Target, a hemerythrin-like domain-containing protein from Nitrospira: MAGLIQELKEHHVHLLSILQLAKLNGFATLETRELLRSARTTLLDHLRKEDLELYPVLRTAAAKNPAVKGTLDTFAADMADTSNLAIAFFKKCDQGGTDHDLSKEFGLLIAKLRSRIRREEELLYPLFEQLTAKPAA

Starting nanobody: QVQLVESGGGLVQAGGSLRLSCTASGRTFRINATAWFRQAPGKEREFLATVFRYNGRPYYMDSVKGRFTISRDKGKNTVYLQMDSLKPEDTAVYYCTALVGLDSENAYWGQGTQVTVSS

The two are predicted to dock like this:
Amino acid sequence: MAGLIQELKEHHVHLLSILQLAKLNGFATLETRELLRSARTTLLDHLRKEDLELYPVLRTAAAKNPAVKGTLDTFAADMADTSNLAIAFFKKCDQGGTDHDLSKEFGLLIAKLRSRIRREEELLYPLFEQLTAKPAA
Amino acid sequence: QVQLVESGGGLVQAGGSLRLSCTASGRTFRINATAWFRQAPGKEREFLATVFRYNGRPYYMDSVKGRFTISRDKGKNTVYLQMDSLKPEDTAVYYCTALVGLDSENAYWGQGTQVTVSS
């Protein structure tokens, strides 16, 4: 079984795969709504896992290291905005909005998610791995 | 680049069965989902079923639920579509697609395999 960071990265890939398939299916079908509910569940489970296992380690390190604190503060502000946008989009899909409006909102959402994911995987997750690395033998 | 090859299509009588295969080859192959679509003449491409690598969970369109089964052979990079109780309206070209998660916004598609169901 992979470690925490690999598992979090697998969540990202899975979430993006569901969203890509939903786009290929089109947003008006009942099966797409089921896919998007699965995306919502994946996102919520991912965020819970970060809150329980990732951020406590980062917060403890931030209390002792201003560089870690600066990085963490940047992500805290951005995280809530992106998550709220995604949850609002999933709610609109479940309520049956028009396909044209949903397609436009999807484009904005996927761009924000990809940008957030890139920053997490390039900045935040390596920091966690540095803080939790075991010495080489 | 991922290359996908569908096989297993052909002519079958109504009520019969076929198993389609989608085999992936090429370099750098983290396929995160494989899906089956079909397209009948004069109609738009129709989603049928998908399986995700992360949890192995299949999703099916209602029109094929209970008749079609998607499955994956991890050892051979192959995904199958078992099609039972075939009807003339299942006649179409069947396509598989692979969703790769990292830098691609587009799915990879096979060339298709013809399925013809006679009455």

The site was a helical surface of the target, with a nonpolar patch (Ile18, Leu21, Leu24, Leu35) bordered by Glu10, Val13, His14, Ser17 and Gln20. The nanobody covered the patch with Phe47, Thr50, Phe52, Tyr59, Leu99 and Trp109, while its Asn32 and Tyr54 reached the border. Numbering is sequential along each chain, with no antibody scheme applied. Every structure and binding outcome here was computed, and nothing was measured. Each step mutated the baseline, the best design up to that point.

The first step, R53G/S104I, gave a better predicted binder. Ser104 in CDR3 had only grazed the target, whereas Ile104 packed against target Gln20 and Phe106 and made a backbone hydrogen bond to Gln20. Position 53 had no steady contact either way. The added nonpolar packing is a plausible cause, though the mutations were not separated. This design became the baseline.

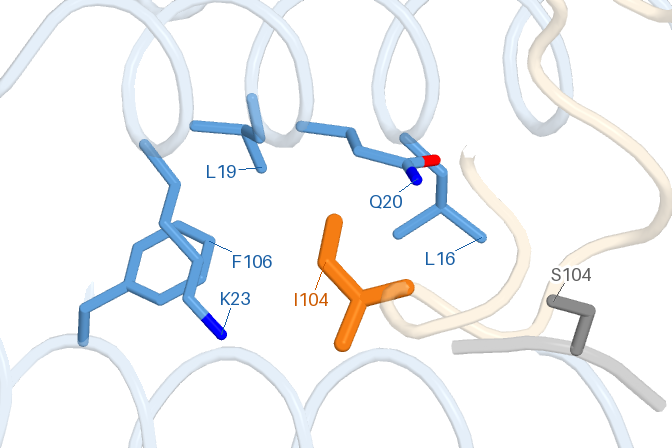
S104I beside target Leu16, Gln20 and Phe106, with the old side chain gray, the new one orange and target residues blue. In every panel, a dashed line is a polar contact in that particular model; a bond that most other predictions lack is treated as absent in the text.

With A35P/L102V, predicted binding was much weaker. Pro35 pressed more closely on target Leu21 than alanine had, but the shorter Val102 nearly let go of target Leu16. Proline lacks a backbone NH and may have disturbed the strand carrying it.

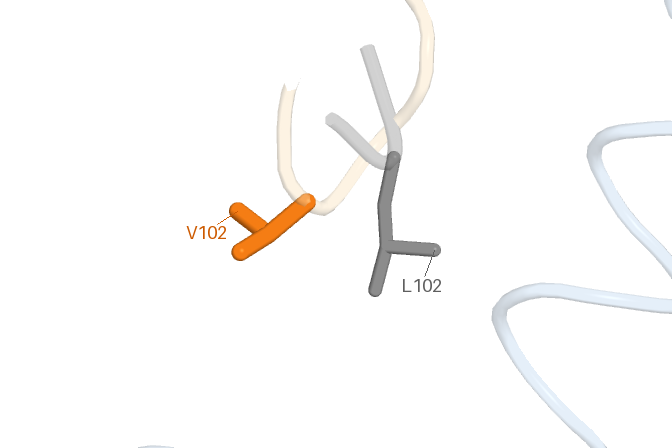
L102V, with the old binder laid onto the new pose and no target residue near enough to draw.

F52T was predicted to weaken binding sharply. The CDR2 phenylalanine had spanned target His14, Ser17 and Ile18; threonine reached only His14, adding a hydrogen bond there, and binder Tyr54 lost its hold on that histidine. In this setting, one polar contact apparently could not replace the lost packing.

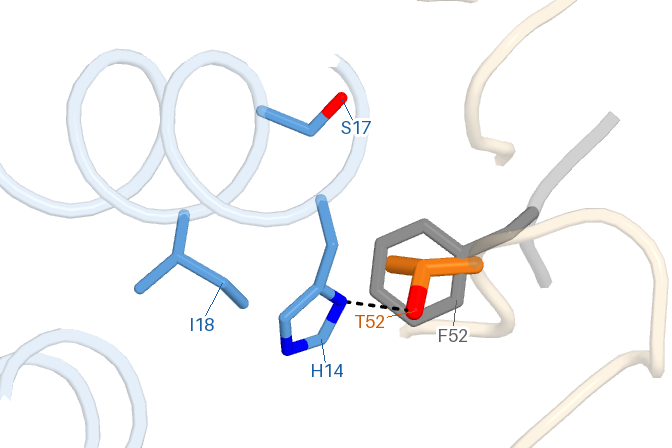
F52T with target His14, Ser17 and Ile18.

F52Y/L99M made a far poorer predicted binder. Tyr52 kept the same three partners, and Met99, like leucine, lay on target Ser17, Gln20 and Leu21. Binder Met61 slipped off target Leu35 and Ile104 off target Phe106, but these changes hardly explain so large a drop.

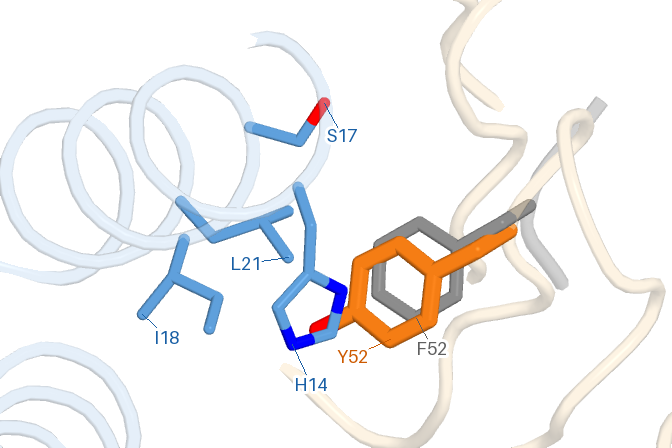
F52Y with target His14, Ser17, Ile18 and Leu21.

Predicted binding weakened with Y54W/Y59Q. Trp54 retained the packing on target Glu10, Val13 and His14 but not the hydrogen bond to His14. Gln59 traded aromatic packing on target Leu35 and Ser38 for a hydrogen bond to Ser38, possibly a poor exchange at the edge of a nonpolar patch.

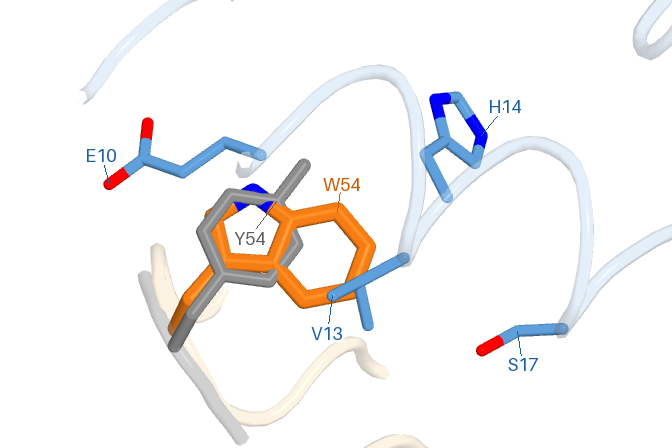
Y54W with target Glu10, Val13, His14 and Ser17.

The L99V/N106I design was a poorer predicted binder. Valine still met target Gln20 and Leu21 but no longer reached Ser17. Binder Ile106 gained a backbone hydrogen bond to target Gln20, which asparagine had only brushed, and binder Glu105 formed a salt bridge with target Lys23. The shorter reach at 99 may have outweighed both gains.

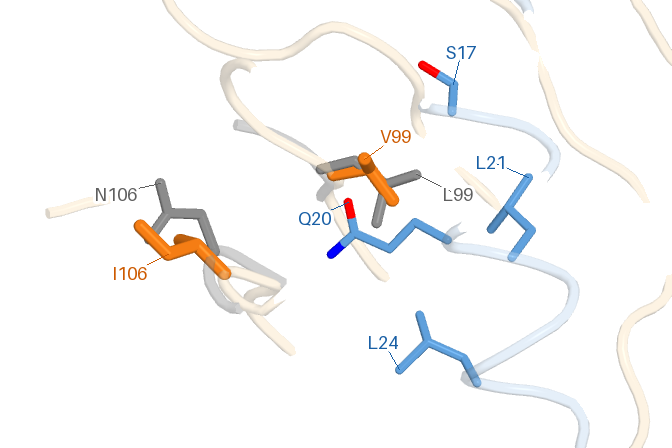
L99V/N106I with target Ser17, Gln20, Leu21 and Leu24.

F52Y/Y59L/I104P was predicted to weaken binding. All three positions gave something up: Tyr52 lost target Ile18, Leu59 kept only a faint touch on target Leu35, and Pro104 left target Gln20 and Phe106. Any of these losses could have contributed.

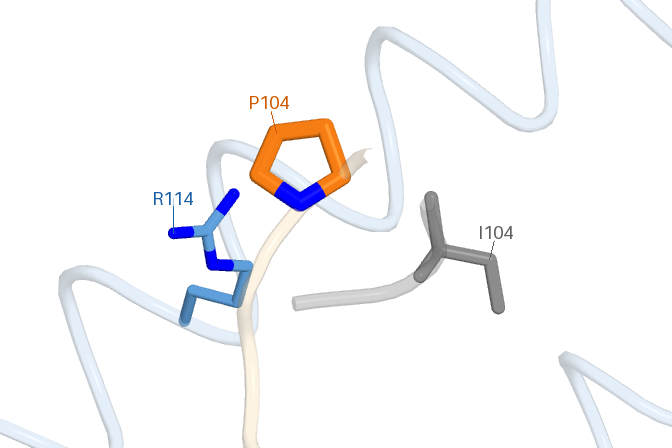
I104P near target Arg114, with the old binder laid onto the new pose.

For F52P, predicted binding was far weaker. The complex could not be modelled with confidence, so its contacts were uninformative. Proline removed the ring that had covered target His14, Ser17 and Ile18, and may also have distorted CDR2.

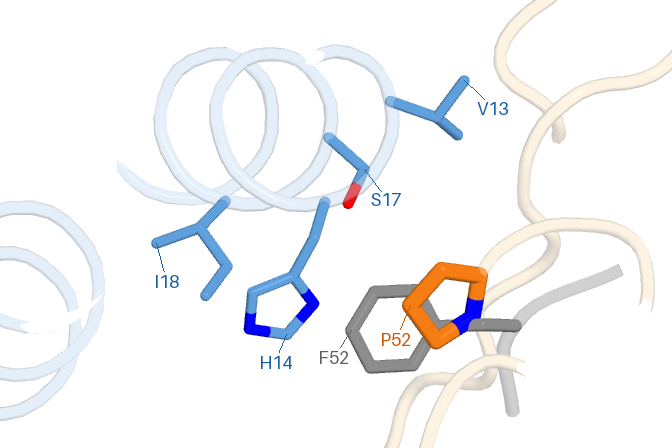
F52P with target Val13, His14, Ser17 and Ile18.

N32A produced a poorer predicted binder. Asparagine in CDR1 had rested on target Val13, whereas alanine only skimmed Val13 and Ser17. A methyl group was probably too short to fill this space.

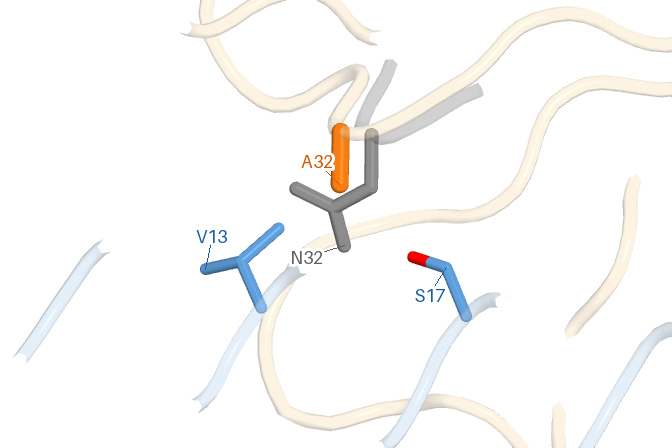
N32A with target Val13 and Ser17.

Y54K left predicted binding essentially unchanged, and the baseline was kept. Lysine made no steady contact, giving up tyrosine's packing on target Glu10, Val13 and His14 and its hydrogen bond to His14. Those contacts therefore seemed dispensable, despite their extent.

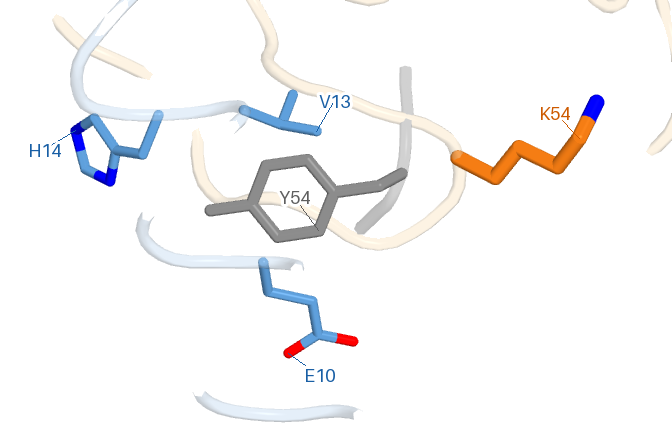
Y54K with target Glu10, Val13 and His14.

Combining F52H/Y54L/D103Q gave a much poorer predicted binder. His52 sat on target Val13 and His14, away from Ser17 and Ile18, and Leu54 kept only Val13. Neutral Gln103 could not form the salt bridge that aspartate had made with target Arg114. Given the earlier tolerance at 54, the other two mutations were likelier causes.

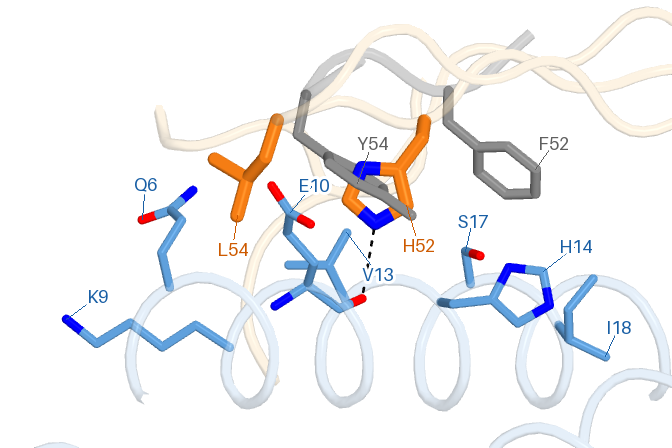
F52H/Y54L with target residues including Glu10, Val13, His14, Ser17 and Ile18.

Y54F/Y59T was predicted to weaken binding greatly. Phe54 stayed on target Glu10 and Val13 but lost His14. Thr59 reached neither target Leu35 nor Ser38, and binder Phe52 came off target Ile18. Uncovering this side of the nonpolar patch probably mattered more than removing the hydroxyl at 54.

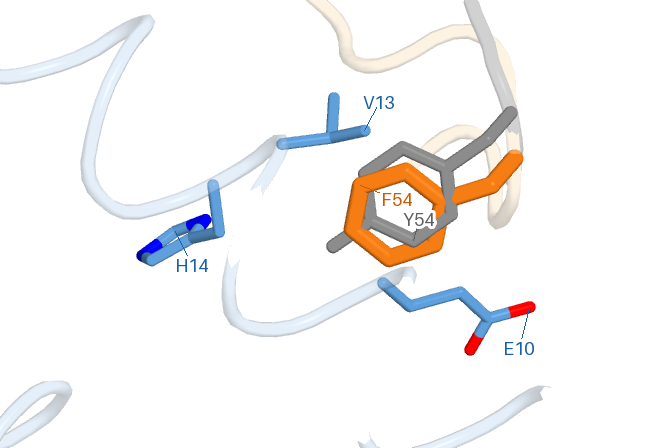
Y54F with target Glu10, Val13 and His14.

After A35F/F52L/D103K, predicted binding was far weaker, and no reliable arrangement of the two proteins emerged. Phe35 might have crowded target Leu21, Leu52 removed the ring beside target His14, and Lys103 put a positive charge where aspartate had paired with target Arg114. Their effects could not be told apart.

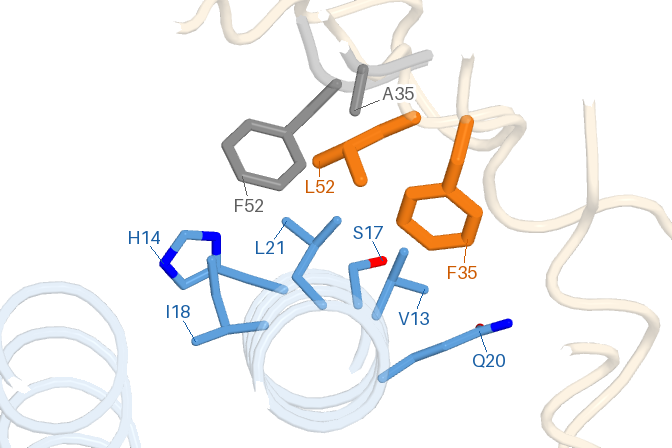
F52L/A35F with target residues including His14, Ser17, Ile18 and Leu21.

F52Y/L102R/I104T yielded a poorer predicted binder. Tyr52 hydrogen-bonded to target His14 but lost Ile18. Arg102 left target Leu16 for a salt bridge with Glu122, while Thr104 exchanged target Gln20 and Phe106 for Leu16 and a backbone hydrogen bond to Arg114. The new polar contacts, which compete with water, perhaps did not repay the lost packing.

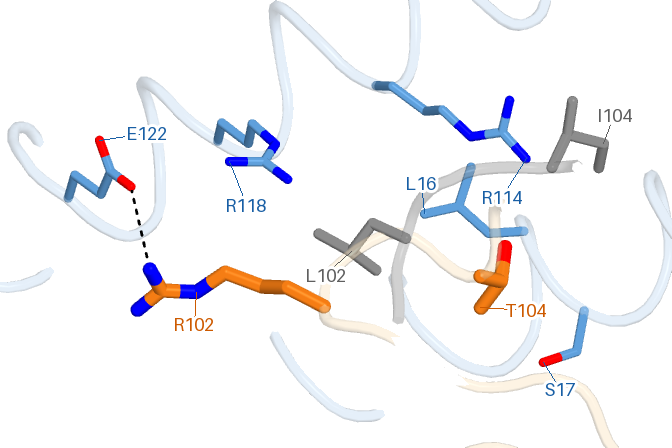
I104T/L102R with target Leu16, Ser17, Arg114, Arg118 and Glu122.

N32R was predicted to strengthen binding. Arginine kept asparagine's contact with target Val13, extended to Leu16, and hydrogen-bonded to Ser17 and Gln20. Its long aliphatic stem and polar tip appeared to suit this mixed surface. Binder Tyr59 also gained target Ile18, while Tyr54 left target His14. The mutation was carried into the baseline.

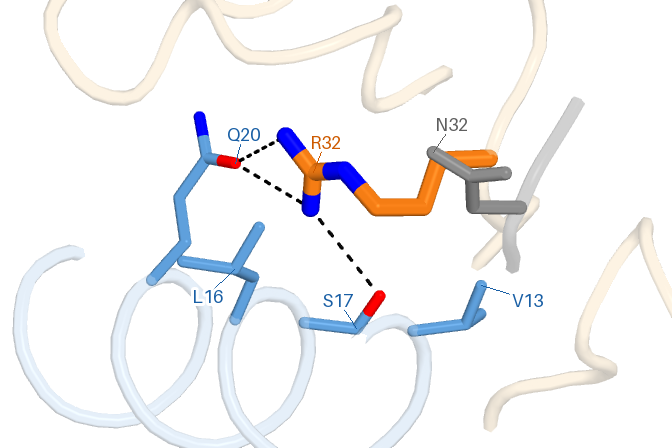
N32R with target Val13, Leu16, Ser17 and Gln20.

With F52T/Y54I/L102A, predicted binding was stronger. Thr52 gave up target Val13 and Ile18 but packed on His14 and Ser17 and hydrogen-bonded to His14. Ile54 replaced tyrosine's packing on target Gln6, Glu10 and Val13 with a backbone hydrogen bond to Glu10. Binder Asn55 also bonded to that glutamate, and binder Arg57 to target His14. Ala102 dropped leucine's contacts with target Arg114 and Arg118, and binder Arg32 kept only target Val13.

F52T alone had been very costly in the earlier baseline, so its effect evidently depended on its surroundings. Smaller residues at both 52 and 54 may have let CDR2 settle into a new hydrogen-bond network, although no single mutation could be credited. All three entered the baseline.

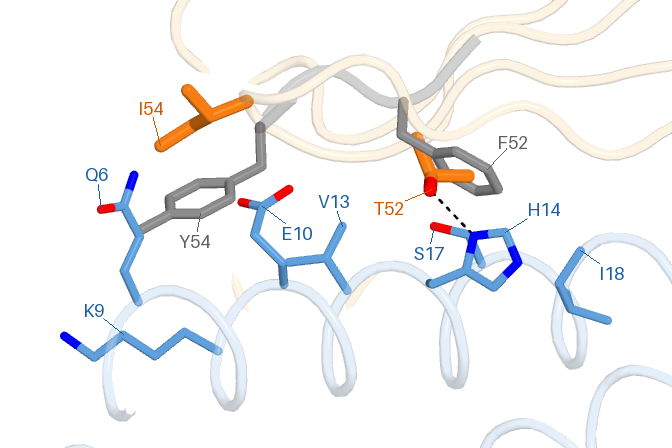
F52T/Y54I with target residues including Glu10, Val13, His14, Ser17 and Ile18.

R32Y/T52Q gave a far poorer predicted binder. Tyr32 scarcely met target Val13, where arginine had packed, and Gln52 moved from target His14 and Ser17 to Val13. The hydrogen bonds from binder positions 52, 54, 55 and 57 all disappeared, and a new salt bridge from binder Arg57 to target Glu10 did not compensate. The longer glutamine may have displaced the loop.

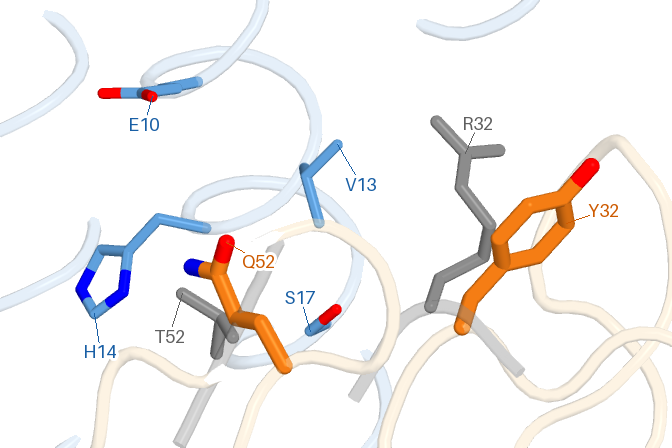
T52Q/R32Y with target Glu10, Val13, His14 and Ser17.

The best design carried N32R/F52T/R53G/Y54I/L102A/S104I. It was a far better predicted binder than the starting nanobody, with a confidently modelled interface.

Final sequence: QVQLVESGGGLVQAGGSLRLSCTASGRTFRIRATAWFRQAPGKEREFLATVTGINGRPYYMDSVKGRFTISRDKGKNTVYLQMDSLKPEDTAVYYCTALVGADIENAYWGQGTQVTVSS

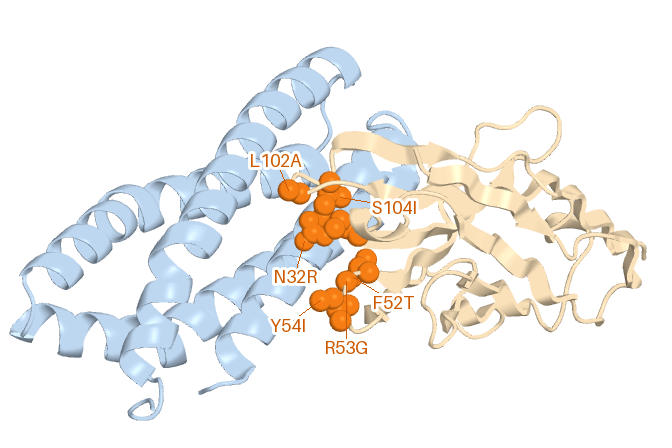
The final complex, with the target pale blue, the binder pale orange and side chains that differ from the start shown as orange spheres.

Overall, the predictions favored keeping the target's nonpolar patch covered. Binder Phe37, Phe47, Thr50, Met61 and Trp109 helped do this and were never varied. They also favored an aromatic Tyr59 over target Ile18, Leu35 and Ser38, Leu99 on target Leu21, and a small Ala35 beside it. Replacements at those three positions appeared only in poorer designs, though always with other mutations.

Around the patch, the predictions favored a long arginine at binder position 32 by target Val13, nonpolar Ile104 (finally against target Val13, Leu16 and Ser17), and acidic Asp103 facing target Arg114 and Arg118. At position 52, by target His14, they favored phenylalanine in the original loop, or threonine together with Arg32, Ile54 and Ala102, where CDR2 hydrogen-bonded to target Glu10 and His14. Positions 54 and 102 did not need extensive side-chain packing. The predictions argued against proline at 52, alanine at 32, and counting on an extra salt bridge or isolated hydrogen bond to make up for lost contacts.